# A minibinder against a DUF1902 protein

The target was a DUF1902 domain-containing protein from Acetobacteraceae, possibly a single domain of it. Its site spanned a set of strands, their neighbouring loops and one face of a helix, mixing acidic side chains with exposed nonpolar ones.

Target sequence: MTKFTIRAHWDTDARVWWAESEDVPGLVAEAETHEALIADLRMIVPELLMLNTPEVHHDRMIMSIISDQAEEVSYA

The binder was an 85-residue helical protein that met this site mainly through helices 1 and 3.

Starting binder: MSKEEKKKEKRYKKKRKLYIKMAKEIIEYGRERFKGNPEAQELLDLADEMVDAFKNKDAGDLKELVKQVRALYMLLLEKFGPENQ

Modelled complex:
């Protein structure tokens, strides 16, 4: 089992999720919803891994997604 | 210009900035990864020109810009990656 950590960030101004990973070189992904981001990552991450490390075969790959969303709040 | 149109334009400018940043990050990854490979650098130069052209275009094309730059990076990996070094 191989686990790849993906860090997802919500950009409040642009209203876009974007993702990066130190475990997946060259990974940059974006989507307007978290669900769409995950769907895109399922397609992108395996392809990048095959191209980056073609000599390695991962029997079971796990994307561990750590999502960061900061929101301003105020007292009522 | 209406309030709604001004708000859409501000959001568009911020989204455009983010997408251009993402495209340039992929290009920088490629430039470092294929440092010393002139053919790869020429292709990355073309990608930079494509990003610059998109700076003056509709935000609708910016999602496609990131995808195209990522596809170029994947092509560079296939052509000049570890198994071909």
């Amino acid at each position: 089992m191989t686990k790849f950590t993906i860090r997802a960030h919500w950009d409040t101004d642009a209203r876009v999720w974007w993702a990066e990973s130190e475990d997946v070189p060259g990974l940059v992904a974006e989507a307007e919803t978290h669900e769409a981001l995950i769907a895109d990552l399922r397609m992108i991450v395996p392809e990048l891994l095959m191209l980056n490390t073609p000599e390695v075969h991962h029997d079971r790959m796990i994307m561990s997604i750590i999502s960061d969303q900061a929101e301003e709040v105020s007292y009522a | 210009m209406s309030k709604e149109e001004k708000k859409k334009e501000k959001r568009y400018k911020k989204k455009r900035k983010l997408y251009i940043k993402m495209a340039k990050e992929i290009i920088e990854y490629g430039r470092e990864r294929f440092k010393g490979n002139p053919e790869a650098q020429e292709l990355l130069d073309l990608a930079d020109e494509m990003v610059d052209a998109f700076k003056n275009k509709d935000a609708g094309d910016l999602k496609e810009l990131v995808k195209q730059v990522r596809a170029l990076y994947m092509l560079l990996l296939e052509k000049f990656g570890p198994e071909n070094q």

All structures and binding effects described here were computed, and none was measured. Each step made one or more substitutions in the reference, meaning the best binder up to that point, and was compared with it.

## The target's helix and strands

Step 1 changed M to R at position 74, in binder helix 3, where methionine lay against target E47, L48 and L51. All told, the variant was predicted to bind more weakly, and it was dropped. No reliable bound arrangement emerged. Although arginine could in principle pair with E47, its charge probably suited the two leucines poorly.

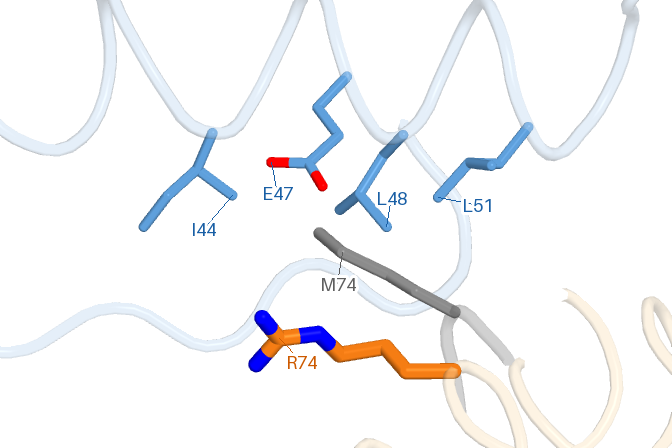
M to R at position 74, with the old side chain gray, the new one orange, and target I44, E47, L48 and L51 blue. These views use one predicted model apiece and draw its polar contacts as dashes; the text goes by what most predictions agree on, which may be fewer bonds.

Step 2 changed Y to R at position 19, in helix 1, where tyrosine touched target V16 and E30. What this did, basically, was boost predicted binding, and the variant became the reference. Arginine gave up V16 but formed a salt bridge with E30, the likely source of the gain. Elsewhere, binder K14 reached target D11, and binder Y29 reached target P25.

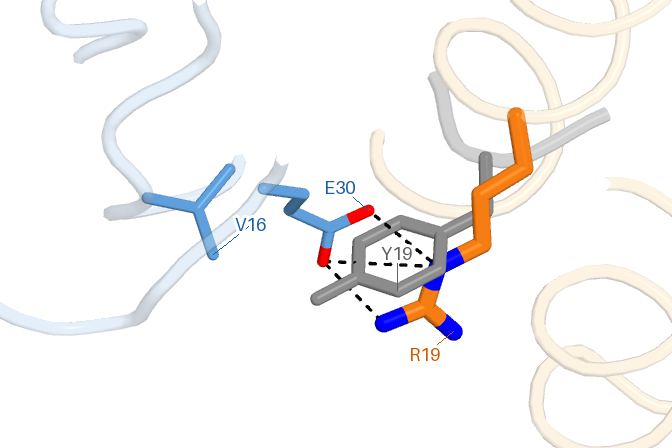
Y to R at position 19, beside target V16 and E30.

Step 3 changed I to N at position 26, in helix 1, where isoleucine rested on target V28. The substitution made the modelled binding far worse and was discarded. The binder could not be placed with confidence, perhaps because a polar amide made a poor partner for valine.

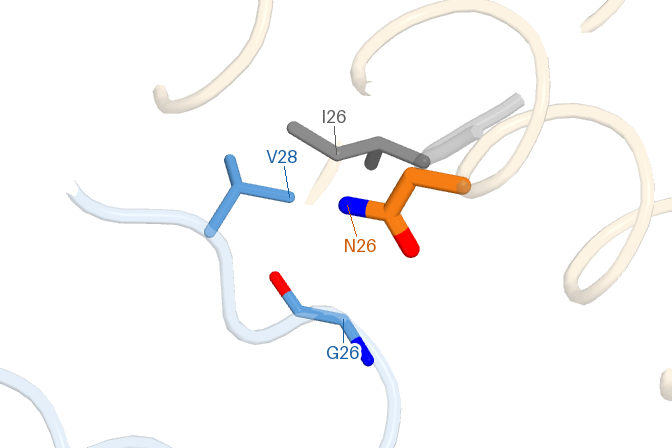
I to N at position 26, overlaid on the reference pose near target G26 and V28.

Step 4 changed K to I at position 14, in helix 1, where lysine touched target D11, D13 and A14 and formed a salt bridge with D11. The variant was expected to lose affinity, so lysine stayed. Isoleucine still met D13 and A14 but lost D11, suggesting that this acidic patch favored a positive charge.

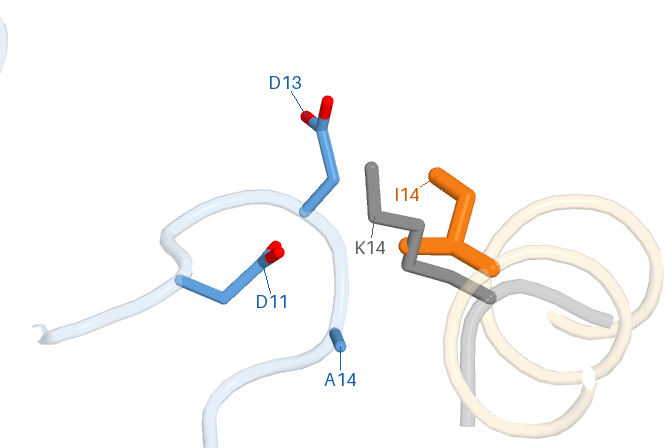
K to I at position 14, beside target D11, D13 and A14.

## Around target W18 and L51

Step 5 combined L to W at position 18 with L to D at position 77. Binder L18, in helix 1, had leaned on target W18, and binder L77, in helix 3, on target L51 and N52. The pair was a large loss for predicted binding and was rejected. No dependable complex resulted. Crowding by the bulky ring or a charge beside L51 could have been responsible, but the effects were not separated.

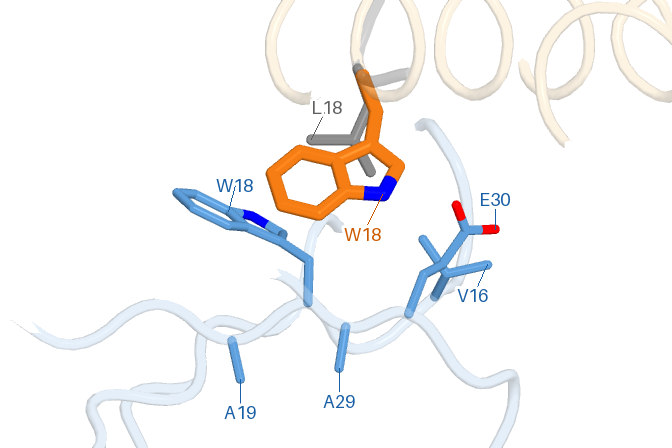
L to W at position 18, overlaid on the reference pose near target V16, W18, A19, A29 and E30.

Step 6 changed only L to V at position 18, opposite target W18. All told, this variant bound far more weakly in the prediction, and leucine stayed. Its placement on the target was uncertain. Valine, shorter and less favorable in a helix, may have failed to reach the tryptophan ring.

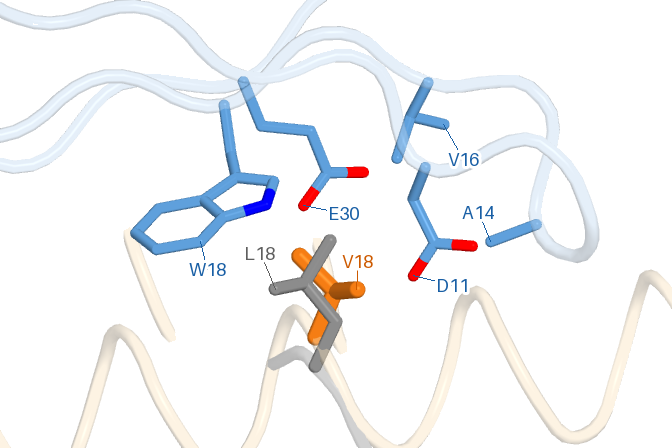
L to V at position 18, with target D11, A14, V16, W18 and E30.

Step 7 changed L to M at position 77, where leucine met target L51 and N52. The basic effect was to reduce computed binding, so the reference stood. Methionine retained only N52, and binder Y29 lost its contact with target G26. The flexible, unbranched chain possibly settled less well against the target helix.

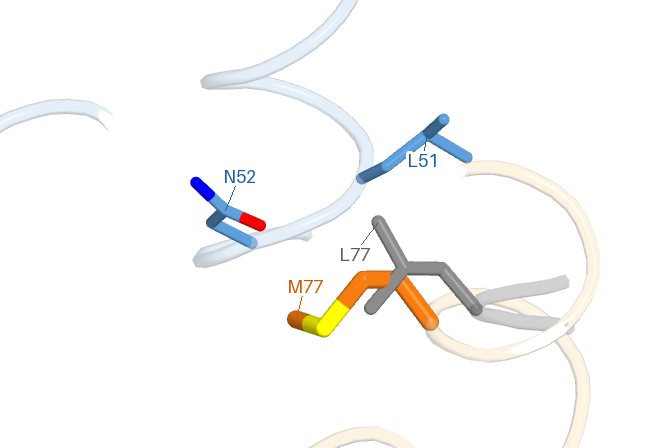
L to M at position 77, beside target L51 and N52.

Step 8 combined R to F at position 11, M to A at position 74 and E to Y at position 83. Binder R11, in helix 1, had touched the like-charged target R15, M74 had covered target E47, L48 and L51, and the loop residue E83 had no lasting partner. These substitutions made predicted binding far worse and were dropped. No convincing pose was found. Losing methionine's packing was a plausible cause, though no substitution was tested alone.

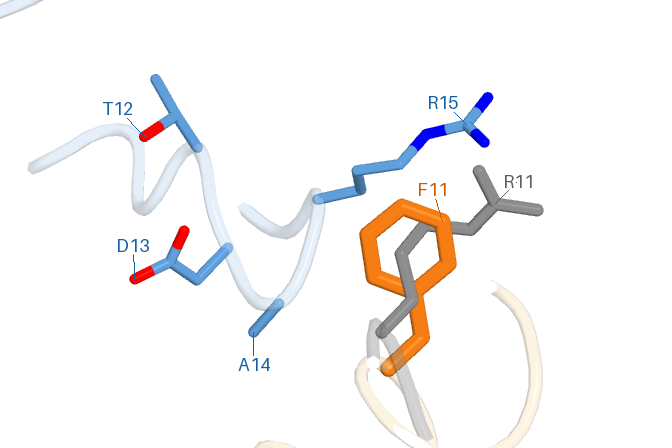
R to F at position 11, with target T12, D13, A14 and R15.

Step 9 paired L to Q at position 18 with M to L at position 22, both in helix 1. The leucine had contacted target W18, and the methionine target V28, A29 and E30. The variant was predicted to lose much of its affinity and was set aside. Its bound geometry remained unresolved. Added polarity at one position or branching at the other might have disturbed packing on the strands.

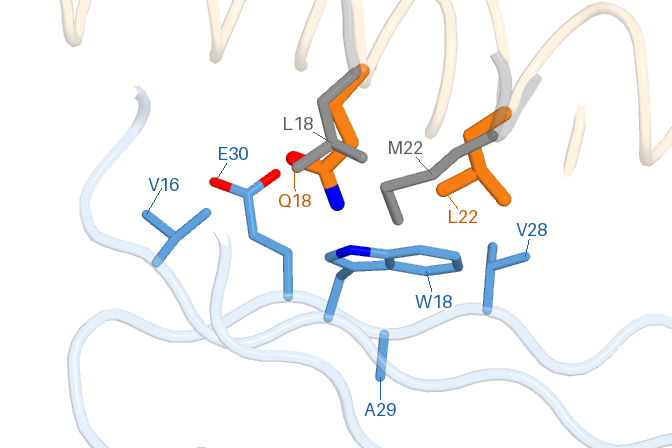
L to Q at position 18 and M to L at position 22, overlaid on the reference pose near target V16, W18, V28, A29 and E30.

## The target's loops and nearby surfaces

Step 10 changed Y to W at position 29, in helix 1, where tyrosine lay over target P25 and G26. This was a large gain for modelled binding, and the variant became the reference. Tryptophan touched the same two residues, so new partners did not explain the result. Its broader ring may have covered the loop more fully.

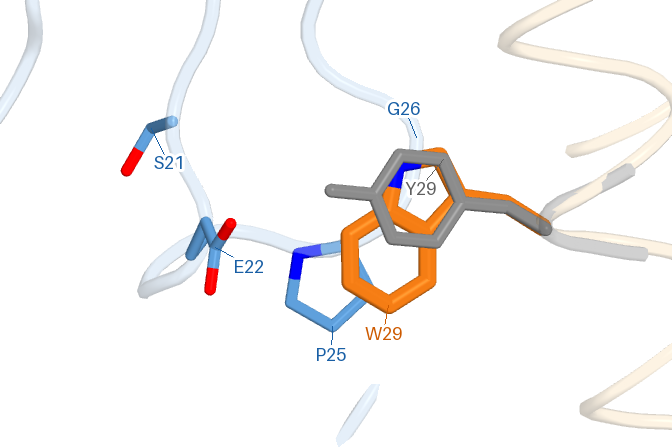
Y to W at position 29, with target S21, E22, P25 and G26.

Step 11 changed M to N at position 74, where methionine still spanned target E47, L48 and L51. All told, predicted binding was far weaker, and methionine was kept. Asparagine reached only L51, while binder R11 lost contact with target A14. Together with the earlier arginine and alanine variants, this suggested a need for both length and nonpolar character.

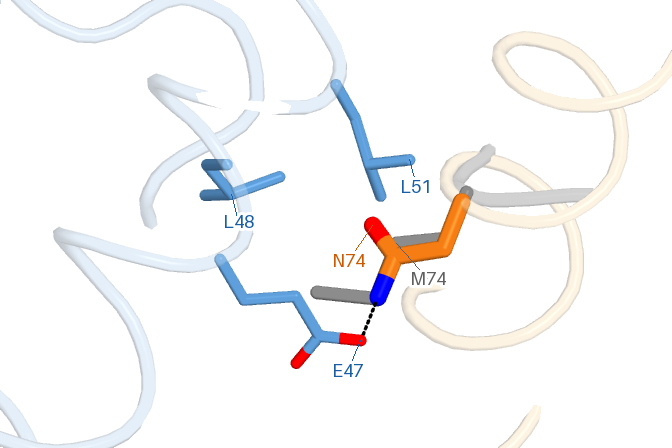
M to N at position 74, beside target E47, L48 and L51.

Step 12 combined K to R at position 15 with E to I at position 25, both in helix 1. The lysine had touched target A14, while the glutamate had rested on target V28, close to the like charge of target E20. What the pair did was boost computed binding, and both were carried forward.

The new arginine hydrogen-bonded to the backbone of target A14 and R15, touched A14 and V16, and formed a salt bridge with E32. The isoleucine met target W18 and V28. Binder K21 and M22 also gained contact with W18, M22 left target A29, and binder W29 reached target E22. New polar bonds, added packing and relief of repulsion could all have helped, so neither substitution earned sole credit.

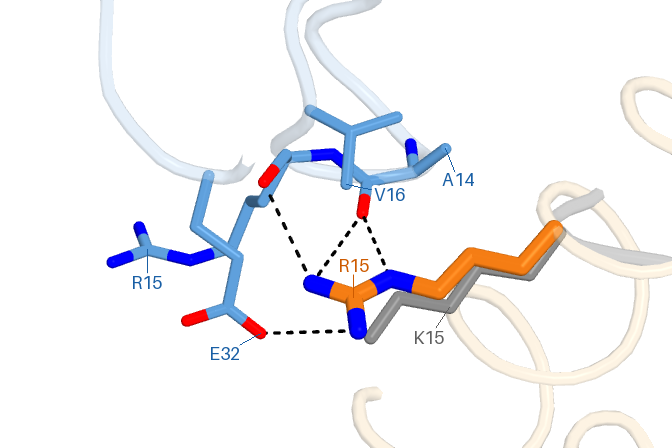
K to R at binder position 15, with target A14, R15, V16 and E32.

## The central strands and the interface margins

Step 13 changed I to V at position 26, where isoleucine contacted target V28. By prediction, this made the binder hold the target about as well as before, and the reference was unchanged. Valine preserved the contact. Set beside the asparagine result, this implied that nonpolar character mattered more than one extra carbon.

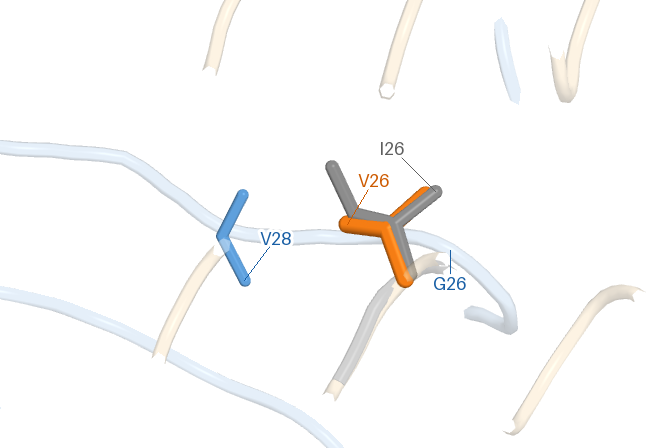
I to V at position 26, beside target G26 and V28.

Step 14 combined I to V at position 26 with two helix 3 substitutions, D to E at position 61 and E to K at position 78. Binder I26 had touched target V28, D61 had no persistent contact, and E78 had touched target L51. The variant was expected to gain affinity and became the reference.

All three positions kept their contact patterns, leaving the gain unexplained. Since valine alone had been neutral, the helix 3 substitutions probably contributed, perhaps because replacing an acid with lysine suited an acidic target.

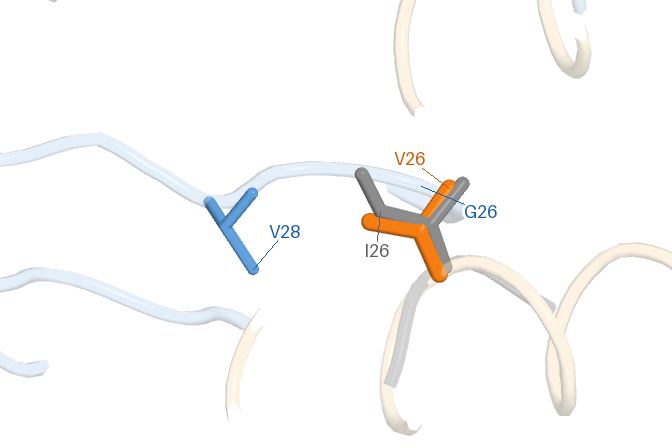
I to V at position 26, shown with target G26 and V28.

Step 15 changed only L to Q at position 18, where leucine sat against target W18. In essence, it sharply reduced predicted binding and was rejected. Glutamine still touched W18, and binder R19 gained packing against target E30, so contact alone was evidently insufficient. Across the variants tried here, the likeliest reading was that the ring favored a nonpolar partner of leucine's size and shape.

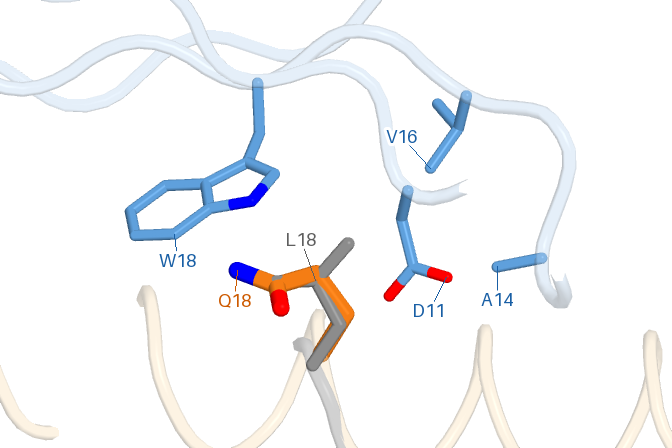
L to Q at position 18, with target D11, A14, V16 and W18.

Step 16 combined E to K at position 28 in helix 1 with A to P at position 59 and L to A at position 77 in helix 3. Only the leucine had consistently touched the target, at L51 and N52. The set was roughly neutral for modelled binding and was not adopted. Alanine kept L51, binder R33 hydrogen-bonded to that residue's backbone, and binder R33 and Y73 both settled against target N52. These additions may have offset the smaller side chain.

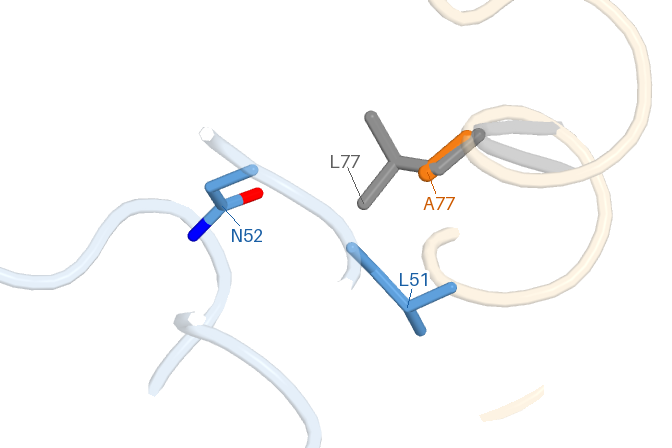
L to A at position 77, beside target L51 and N52.

Step 17 changed F to L at position 54, in helix 2, where phenylalanine had no regular target partner. All told, the variant was predicted to bind about the same, and the reference stood. Leucine likewise stayed clear of the target, which probably explained the indifference.

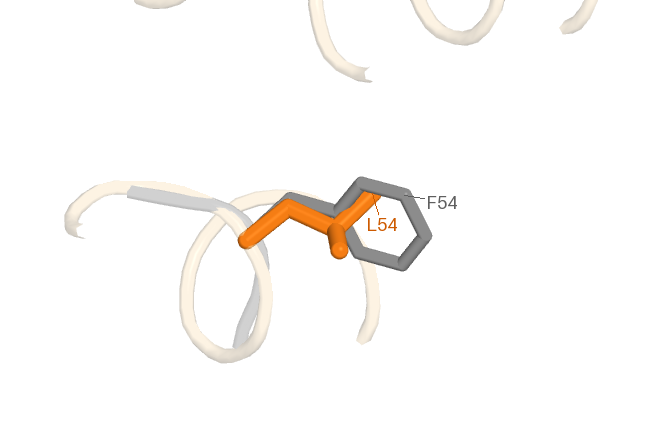
F to L at position 54, with no target residue near enough to draw.

## What the target favored

The best design came from step 14 and was predicted to bind far better than the start. Its substitutions left it with R15, R19, I25, V26, W29, E61 and K78.

Final binder: MSKEEKKKEKRYKKRRKLRIKMAKIVIEWGRERFKGNPEAQELLDLADEMVDAFKNKDAGELKELVKQVRALYMLLLKKFGPENQ

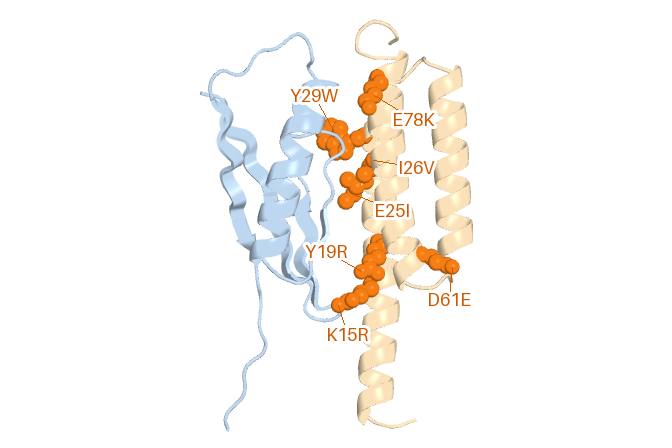
The final complex, with the target pale blue, the binder pale orange, and side chains differing from the start as orange spheres.

The predictions favored a nonpolar centre, with binder L18, M22, I25 and either valine or isoleucine at 26 covering target W18 and V28. A broad aromatic side chain, binder W29, suited the loop at target P25 and G26. On the target helix, the long, nonpolar binder M74 suited L48 and L51, supported by binder L77. Binder R70 and Y73 added hydrogen bonds to the target V28 backbone and N52, respectively, but were never varied.

Around that centre, the predictions favored positive side chains facing target acids: binder K14 by D11 and D13, R19 by E30 and, as part of a paired substitution, R15 by E32. They argued against polar residues at binder positions 18, 26 and 74, a shorter side chain at 18, methionine at 77, and trading the charge at 14 for a nonpolar group.